An exposed surface that sets nonpolar side chains beside charges of both signs asks a binder to bury the former without leaving the latter unpaired. That was the problem posed by this site on an alpha/beta hydrolase family protein from Tenacibaculum, and the binder was a nanobody.

Target sequence: MKNNEKRKLIILSDLWGNKEIDWIYGYVSELRNKFEIVFYDVRELASIDTSKEEEESIHKEFLSGGIERAIERLKLEELTKDSILLGFSIGGTIGWKYAIETGLVAKLICISSTRLRYEKVKPSCEIDLYFGNKDTYAPDEKWFEELAINKITLEGGHTIYKKESFSKFISFQLLQ

Starting nanobody: EVQLVESGGGLVQAGGSLRLSCVASGITSSRNRLAWYRQPPGNERDWVATIYLGTTEYADSVKGRFTVSRDNAKNTLYLQMNSLEPEDTATYYCWDNRRLIWGQGTLVTVSS

Predicted structure:
């Protein structure tokens, strides 16, 4: 058994998966010493054709069964209790549902996550939700109130998580 | 801690062949996307080849000359390099997408 000193950190990509993913190393370089990092390209989890290059086409694939396939694949791949999950955009949505269905996540961090406004129950774990103040996918204030979840809002748009200042901020929060 | 260790680099004449190996300290599977990158002296790191679910992809500059493969029983990724050219001179790195880790690199020098 690998030692218990490093908690697993599951990272779920945005809709683009492995494409132009250099920004992920702003998180990884800070967090690797503390956490055992396991990364998933959500298109691969969902068995979505990775040759697709148009956002609308990829998004339609996620909406037409891709999200569900990704959750089911993740459940087969990740069985560790008390993991931390960091998800970007649709990856946070997948992580949210995975956390509800498995109960294996101790802390869920969703950044710029889409489609959360349709969720009526929350995972039982600690939850941090981050949105840029210009991100139009953020649920309205009533949703946050009804689920008793605090939203953390920062200056920026939907892709705020790709900025180095943001990755340093998130990493600092996780290292506390 | 999972590590990737490249080996098999060295000096080779143009037209020659070389086989690189990358051994992972942890278990790999066909669902781990594994890749080779290279960094020519004084330049940025460039993608070379990827293997995922038995499917391989190659940069245009190496198609037909390089072959990537894996042996999951040995947790090893290979790069067979044939018809080497001086432009292939670089430090070659392996990359594990599941773990977001890079190896330390192995130097390949192709002399004219």
């Amino acid at each position: 058994m690998k030692n218990n000193e490093k908690r697993k950190l599951i990272i779920l990509s945005d809709l683009w998966g492995n494409k132009e993913i250099d920004w992920i190393y702003g998180y990884v370089s800070e967090l690797r010493n503390k956490f055992e990092i396991v990364f998933y390209d959500v298109r691969e989890l969902a068995s979505i054709d990775t040759s697709k290059e148009e956002e609308e086409s990829i998004h339609k694939e996620f909406l037409s069964g891709g999200i569900e396939r990704a959750i089911e694949r993740l459940k087969l791949e990740e069985l560790t209790k008390d993991s931390i999950l960091l998800g970007f955009s649709i990856g946070g949505t997948i992580g949210w549902k995975y956390a509800i269905e498995t109960g294996l996540v101790a802390k869920l961090i969703c950044i710029s996550s889409t489609r959360l406004r349709y969720e009526k129950v929350k995972p039982s774990c600690e939850i941090d939700l981050y949105f840029g103040n210009k991100d139009t996918y953020a649920p309205d204030e009533k949703w946050f109130e009804e689920l008793a979840i605090n939203k953390i809002t920062l200056e920026g748009g939907h892709t705020i998580y790709k900025k180095e200042s943001f990755s340093k901020f998130i990493s600092f929060q996780l290292l506390q | 801690e999972v590590q990737l260790v490249e080996s098999g680099g060295g000096l080779v004449q143009a037209g020659g062949s070389l086989r690189l190996s990358c051994v992972a300290s942890g278990i790999t599977s066909s669902r781990n996307r594994l890749a080779w990158y290279r960094q020519p002296p004084g330049n940025e790191r460039d993608w070379v080849a990827t293997i995922y679910l038995g499917t391989t992809e190659y940069a245009d500059s190496v198609k037909g000359r390089f072959t990537v493969s894996r042996d999951n029983a040995k947790n090893t990724l290979y790069l067979q390099m044939n018809s080497l050219e001086p432009e292939d001179t670089a430090t070659y790195y392996c990359w594990d997408n599941r773990r977001l880790i890079w190896g330390q690199g192995t130097l390949v020098t192709v002399s004219s």

Every structure and every change in binding described here was a computational estimate, not a measurement. Numbering runs sequentially along each chain, not by an antibody scheme. Each trial was made on, and compared with, the best design so far, called the parent.

The first trial, Y52W, enlarged a CDR2 ring that rested against target Glu44. With this replacement, predicted binding got worse. Tryptophan still lay against Glu44, so the contacts did not explain the loss.

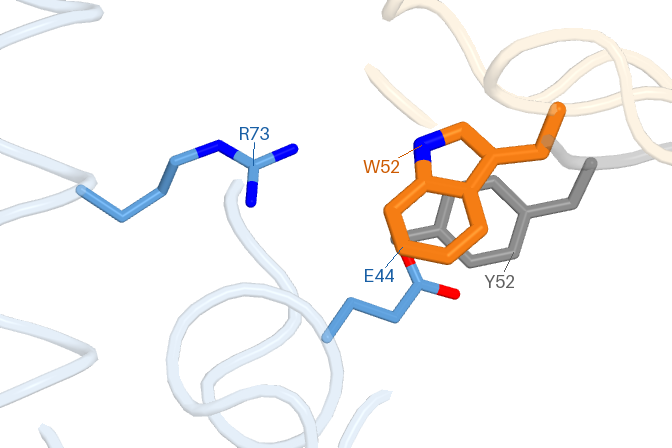
Y52W beside target Glu44 and Arg73, with the old side chain gray, the new one orange and target residues blue. Throughout, dashed lines are the polar contacts of just the one model drawn; only those that persist from model to model count as bonds in the text.

Y52V/L100H changed the same tyrosine along with CDR3 Leu100, which nestled among target Ile24, Tyr25, Val28 and Phe39 and hydrogen-bonded through its backbone to Arg32. Modelled binding was greatly reduced, and no reliable pose emerged. Histidine may have been too polar for that patch, though the valine could have contributed.

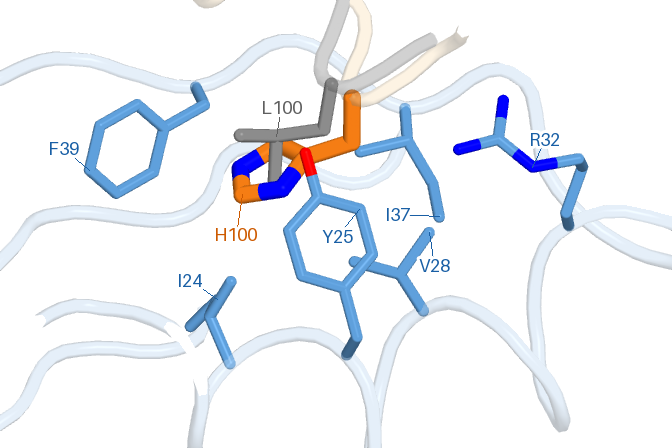
L100H, laid onto the parent's pose, among target Ile24, Tyr25, Val28 and Phe39.

L100S altered only the leucine in that nonpolar patch. Incorporating it was predicted to reduce affinity sharply. The complex could not be modelled with confidence, plausibly because a small hydroxyl side chain cannot supply leucine's hydrophobic surface.

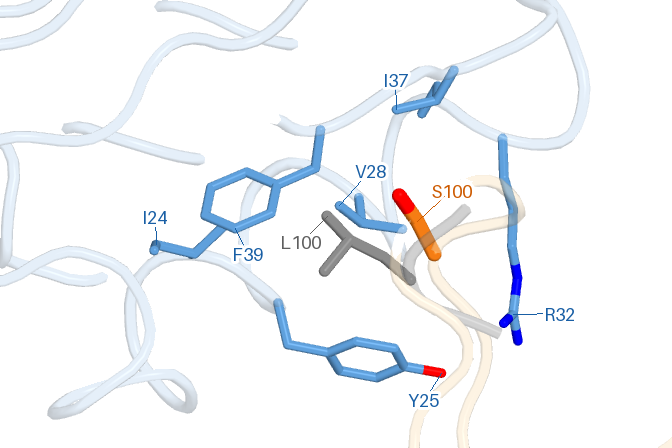
L100S among target Ile24, Tyr25, Val28 and Phe39.

Y52Q/L100E put an amide in place of the ring against target Glu44 and an acid in place of the same leucine. It made computed binding much weaker, again with no dependable pose. Burying a carboxylate would probably be costly, although its effect was not isolated.

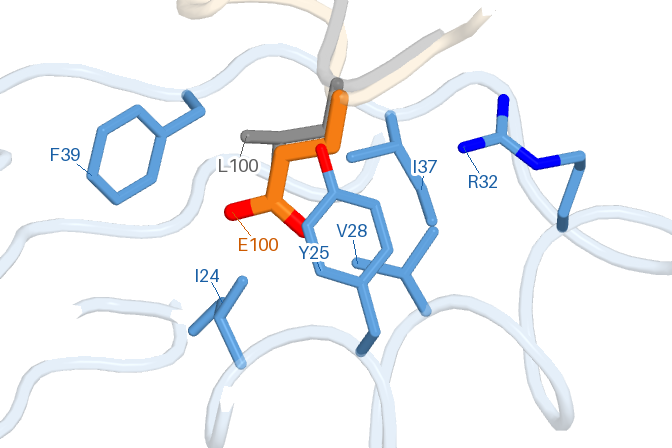
L100E, laid onto the parent's pose, near target Tyr25, Val28, Arg32 and Phe39.

N97G removed a CDR3 side chain that hydrogen-bonded to target Asn18 and leaned on Phe39. Here predicted binding got better, and the variant became the parent. Glycine only grazed Phe39, so added contacts were not the reason; perhaps its backbone freedom let the loop settle with less strain.

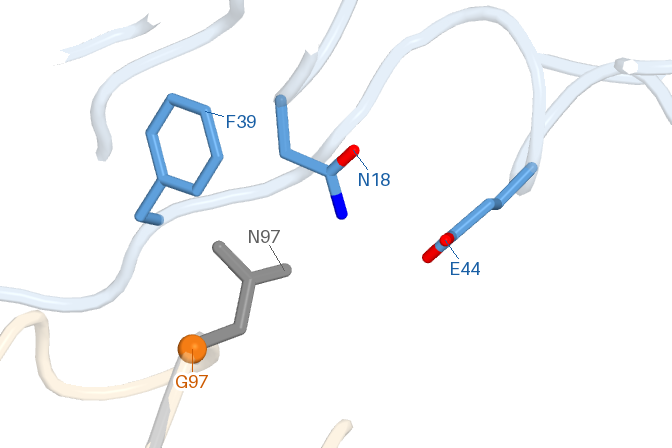
N97G near target Asn18, Phe39 and Glu44.

T28I/R99L replaced CDR1 Thr28, which had no lasting target contact, and CDR3 Arg99, which brushed target Ile37. Modelled binding improved, and both were carried forward. The new isoleucine stayed unengaged, while the leucine's backbone hydrogen-bonded to target Arg32. Binder Arg98 also gained a salt bridge to target Glu77 and lost its packing against Val38. The benefit may have come from an adjustment of the loop, but neither replacement could be credited alone.

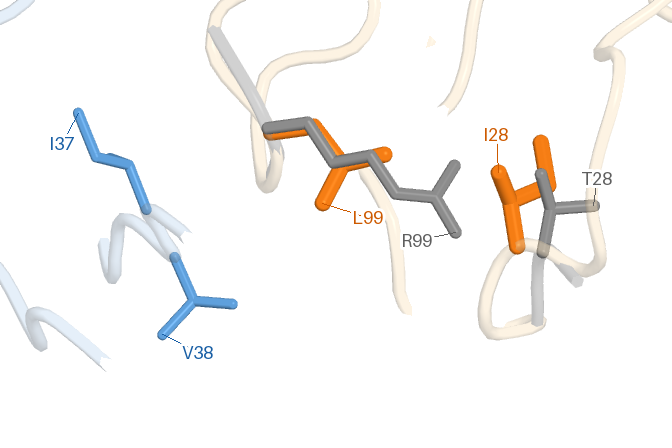
T28I/R99L, with target Ile37 and Val38.

R31G/R33Y replaced two CDR1 arginines: Arg31 paired with target Glu77 while lying against the like-charged Arg73, and Arg33 paired with target Glu44. The combination was expected to cut affinity severely. Glycine made no stable contact, while tyrosine hydrogen-bonded to target Asn18 and rested on Glu44. These contacts, with some new packing elsewhere, apparently could not make up for the lost salt bridges.

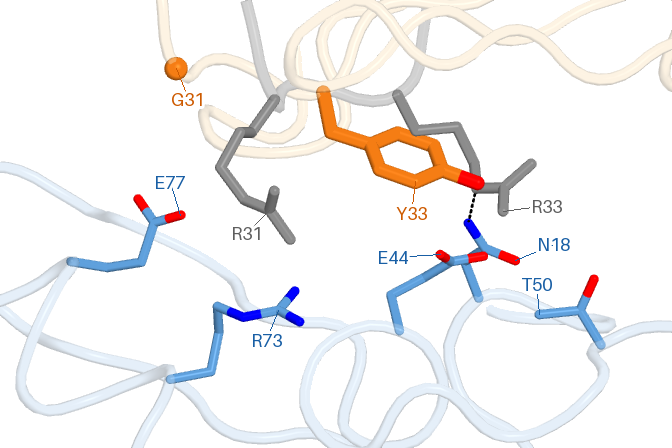
R31G/R33Y, with target Asn18, Glu44, Arg73 and Glu77.

N32A/L100I changed CDR1 Asn32, which had no persistent target contact, and the leucine in the nonpolar patch. It made predicted binding stronger, giving a new parent. Alanine remained unengaged. Isoleucine kept target Tyr25, Val28, Phe39 and the backbone bond to Arg32 but gave up Ile24, while binder Trp95 gained packing against target Ile21. A differently branched hydrocarbon of equal size may have fitted better, or the alanine may have helped indirectly.

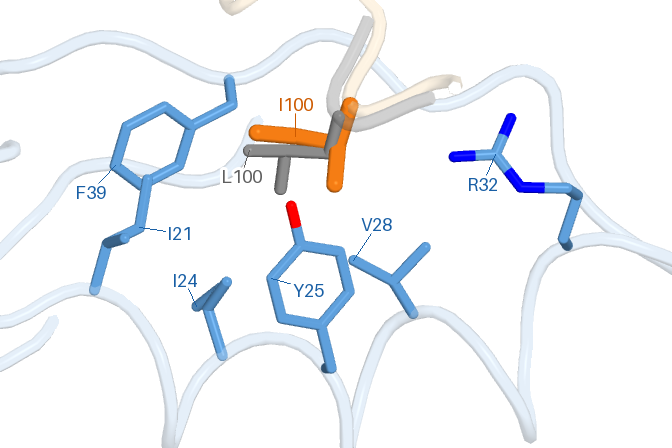
L100I among target Ile21, Ile24, Tyr25, Val28 and Phe39.

R31E/W95Y reversed the charge facing target Glu77 and Arg73, and shrank the CDR3 tryptophan that touched target Ile21 and hydrogen-bonded to Tyr25. With this pair, computed binding got much worse. Glutamate formed a salt bridge with Arg73 but sat near Glu77, and tyrosine scarcely reached Tyr25. Repulsion between the acids, loss of the indole's contacts, or both probably outweighed the new pairing.

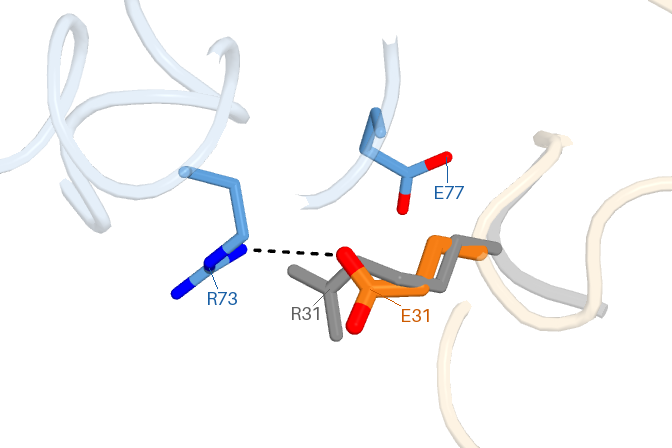
R31E beside target Arg73 and Glu77.

R98Y replaced the CDR3 arginine that hydrogen-bonded to the target strand at Phe39, including backbone to backbone, lay against Tyr40 and paired with Glu77. Predicted binding was heavily reduced. The nanobody took a different pose, with the tyrosine's backbone bonded to target Arg32. Arginine's long stem and charged tip likely held the loop along the strand in a way a neutral ring could not.

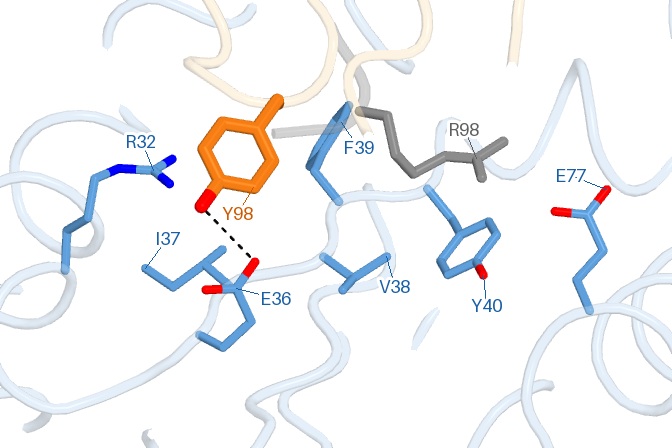
R98Y, with target Arg32, Phe39, Tyr40 and Glu77.

R98L/I101L changed that same strand-binding arginine and CDR3 Ile101, which lightly touched target Arg32. Incorporating both lowered computed affinity steeply. In a different pose, binder Leu98 skimmed target Glu36, Ile37 and Val38, and binder Leu101 grazed target Tyr25. Hydrocarbon alone seemed a poor substitute for arginine's polar bonds, though the second replacement may also have mattered.

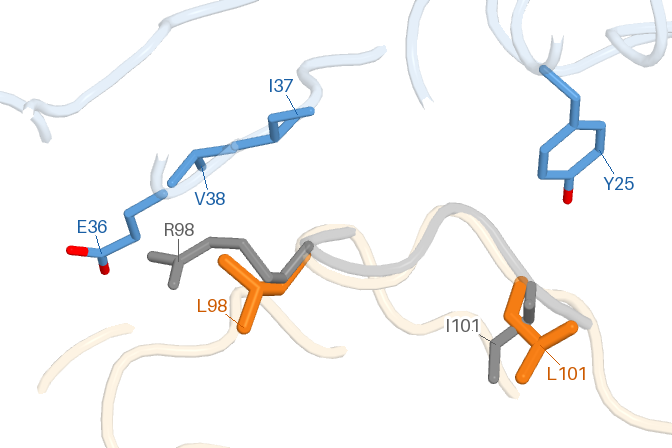
R98L/I101L, with the parent laid onto the new pose, near target Tyr25, Glu36, Ile37 and Val38.

I100V trimmed one carbon from the isoleucine seated on target Tyr25, Val28 and Phe39. It made modelled binding far weaker. Valine reached the same residues, but the pose changed and its backbone bonded to target Tyr25 instead of Arg32. The patch appeared to require sufficient bulk as well as nonpolar character.

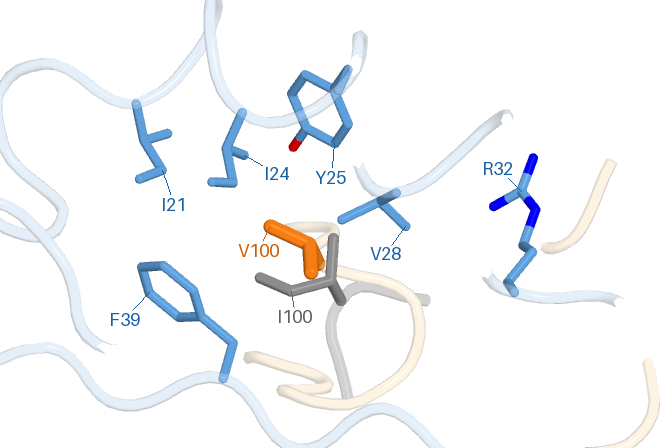
I100V among target Tyr25, Val28, Arg32 and Phe39.

Y52S/L99Q replaced the ring against target Glu44 and the leucine whose backbone bonded to target Arg32. In this case, predicted binding got much worse. Serine hardly reached Glu44, and glutamine lost the backbone bond, only brushing target Val28, Arg32 and Ile37. Either the lost ring packing or a disturbed CDR3 could have been responsible.

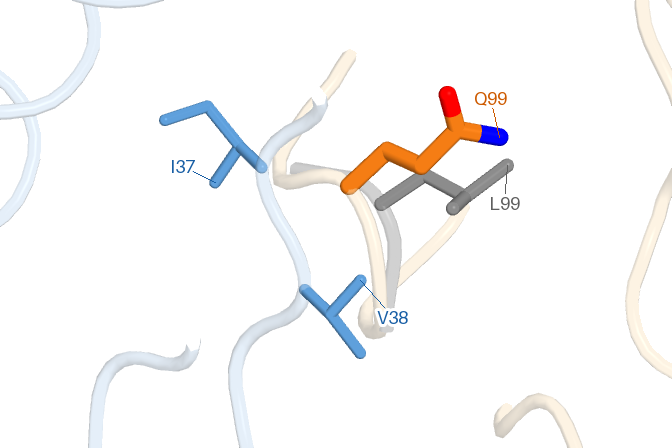
L99Q near target Ile37 and Val38.

R33M/R98K changed binder Arg33, which touched target Asn18 and paired with Glu44, and the arginine spanning target Phe39, Tyr40 and Glu77. Computed binding fell a long way, leaving no trustworthy pose. Methionine removed a charge, while lysine kept one but lacked arginine's hydrogen-bonding geometry; either might have done the damage.

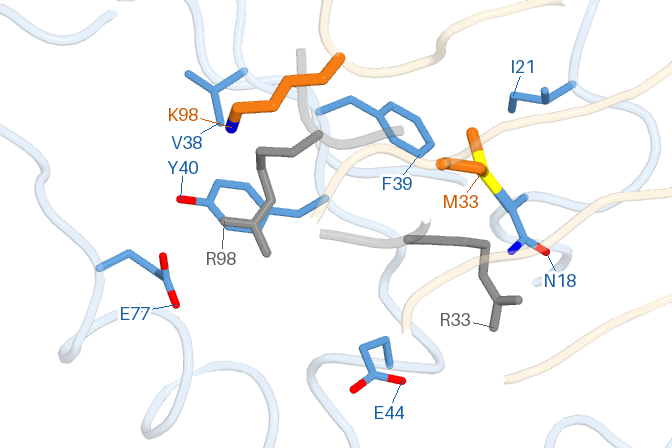
R33M/R98K, with target Asn18, Phe39, Tyr40, Glu44 and Glu77.

R33W/Y52N altered both the salt bridge and the ring contact to target Glu44. Together they were predicted to reduce affinity greatly. Tryptophan lay against target Asn18 and Thr50, and asparagine only just met Glu44. Binder Arg31 now formed a salt bridge with Glu44, apparently without making up for that acid's former partners.

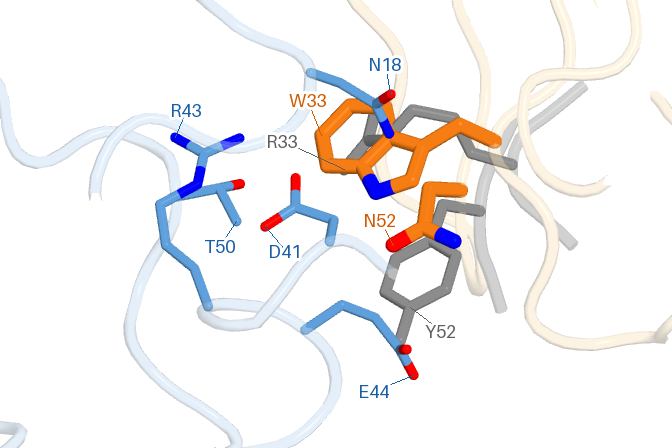
R33W/Y52N near target Asn18, Glu44 and Thr50.

R31F/R98P replaced both arginines paired with target Glu77. It made expected binding much weaker, and the nanobody could not be placed reliably. Besides the lost charges, proline lacks a backbone NH and restricts the loop, which may have disrupted pairing with the target strand.

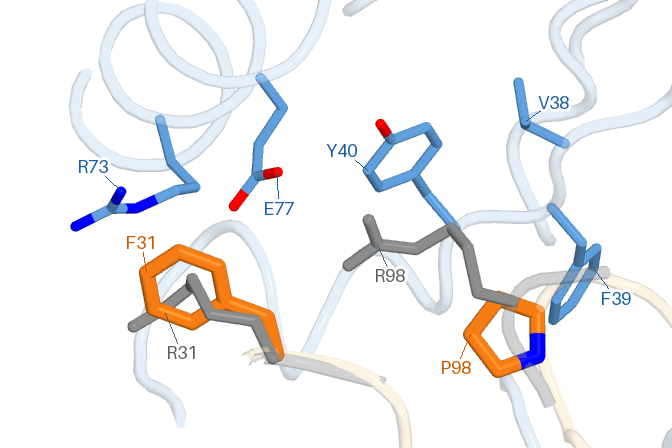
R31F/R98P, laid onto the parent's pose, near target Phe39, Tyr40, Arg73 and Glu77.

R31D on its own reversed the charge beside target Glu77 and Arg73. With aspartate there, modelled binding got far worse. It found no steady partner, the pose shifted, and binder Arg98 lost its own bridge to Glu77. This suggested that complementing Glu77 mattered more than avoiding the like charge of Arg73.

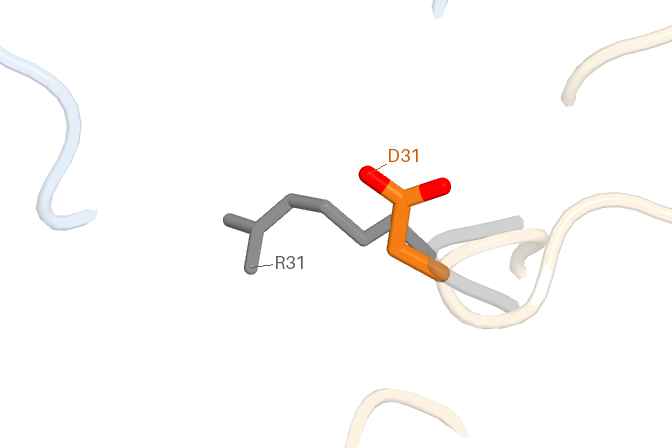
R31D, with the parent laid onto the new pose and no target residue near enough to draw.

S29T/R98L changed CDR1 Ser29, which brushed target Glu77, and the arginine bound to that acid and to the strand at Phe39. Predicted binding was reduced. The pose differed, with threonine making no lasting contact and leucine merely grazing target Arg32 and Ile37. Losing arginine's bonds was the likely cause, though the contacts did not explain why this pair fared less badly than R98L/I101L.

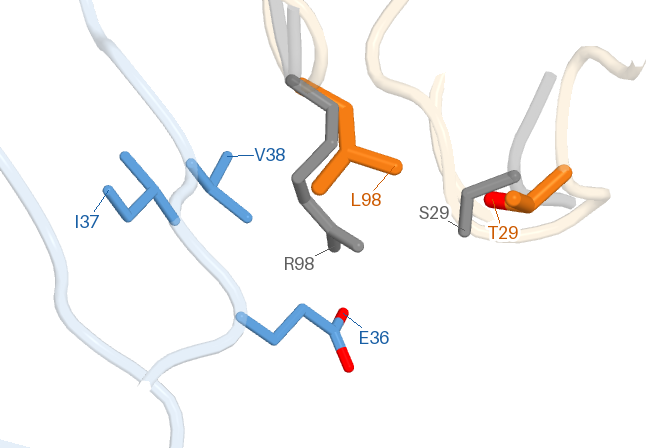
S29T/R98L, with the parent laid onto the new pose, near target Glu36, Ile37 and Val38.

The best design overall carried T28I/N32A/N97G/R99L/L100I. It was predicted to bind far better than the starting nanobody, with a confidently modelled interface.

Final sequence: EVQLVESGGGLVQAGGSLRLSCVASGIISSRARLAWYRQPPGNERDWVATIYLGTTEYADSVKGRFTVSRDNAKNTLYLQMNSLEPEDTATYYCWDGRLIIWGQGTLVTVSS

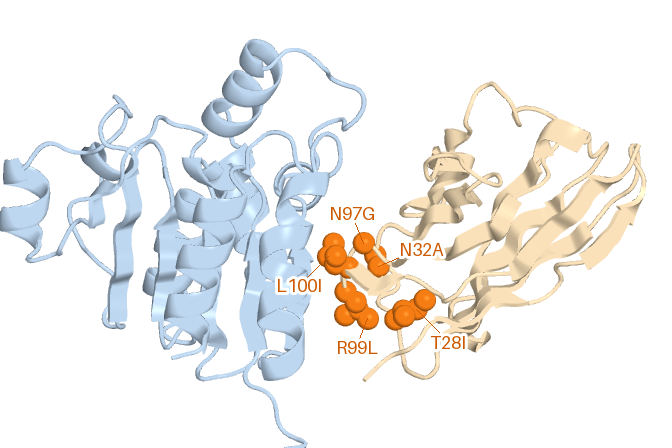
The final complex, with the target pale blue, the binder pale orange and side chains that differ from the start as orange spheres.

The predictions favored a CDR3 that combined strand pairing with hydrophobic packing. At binder position 98, that meant arginine, bonded to the backbone of target Phe39, resting on Tyr40 and reaching Glu77. Position 100 called for a hydrocarbon the size of isoleucine or leucine against target Tyr25, Val28 and Phe39. Glycine was preferred to asparagine at 97, while the support for leucine at 99 and tryptophan at 95 came only from paired replacements.

Around that core, the predictions favored binder Arg31 facing target Glu77 and binder Tyr52 against target Glu44, joined there, on the evidence of paired replacements, by binder Arg33. They argued against acids at 31, tryptophan at 52, smaller or polar side chains at 100, and giving up the arginines that met the target's glutamates.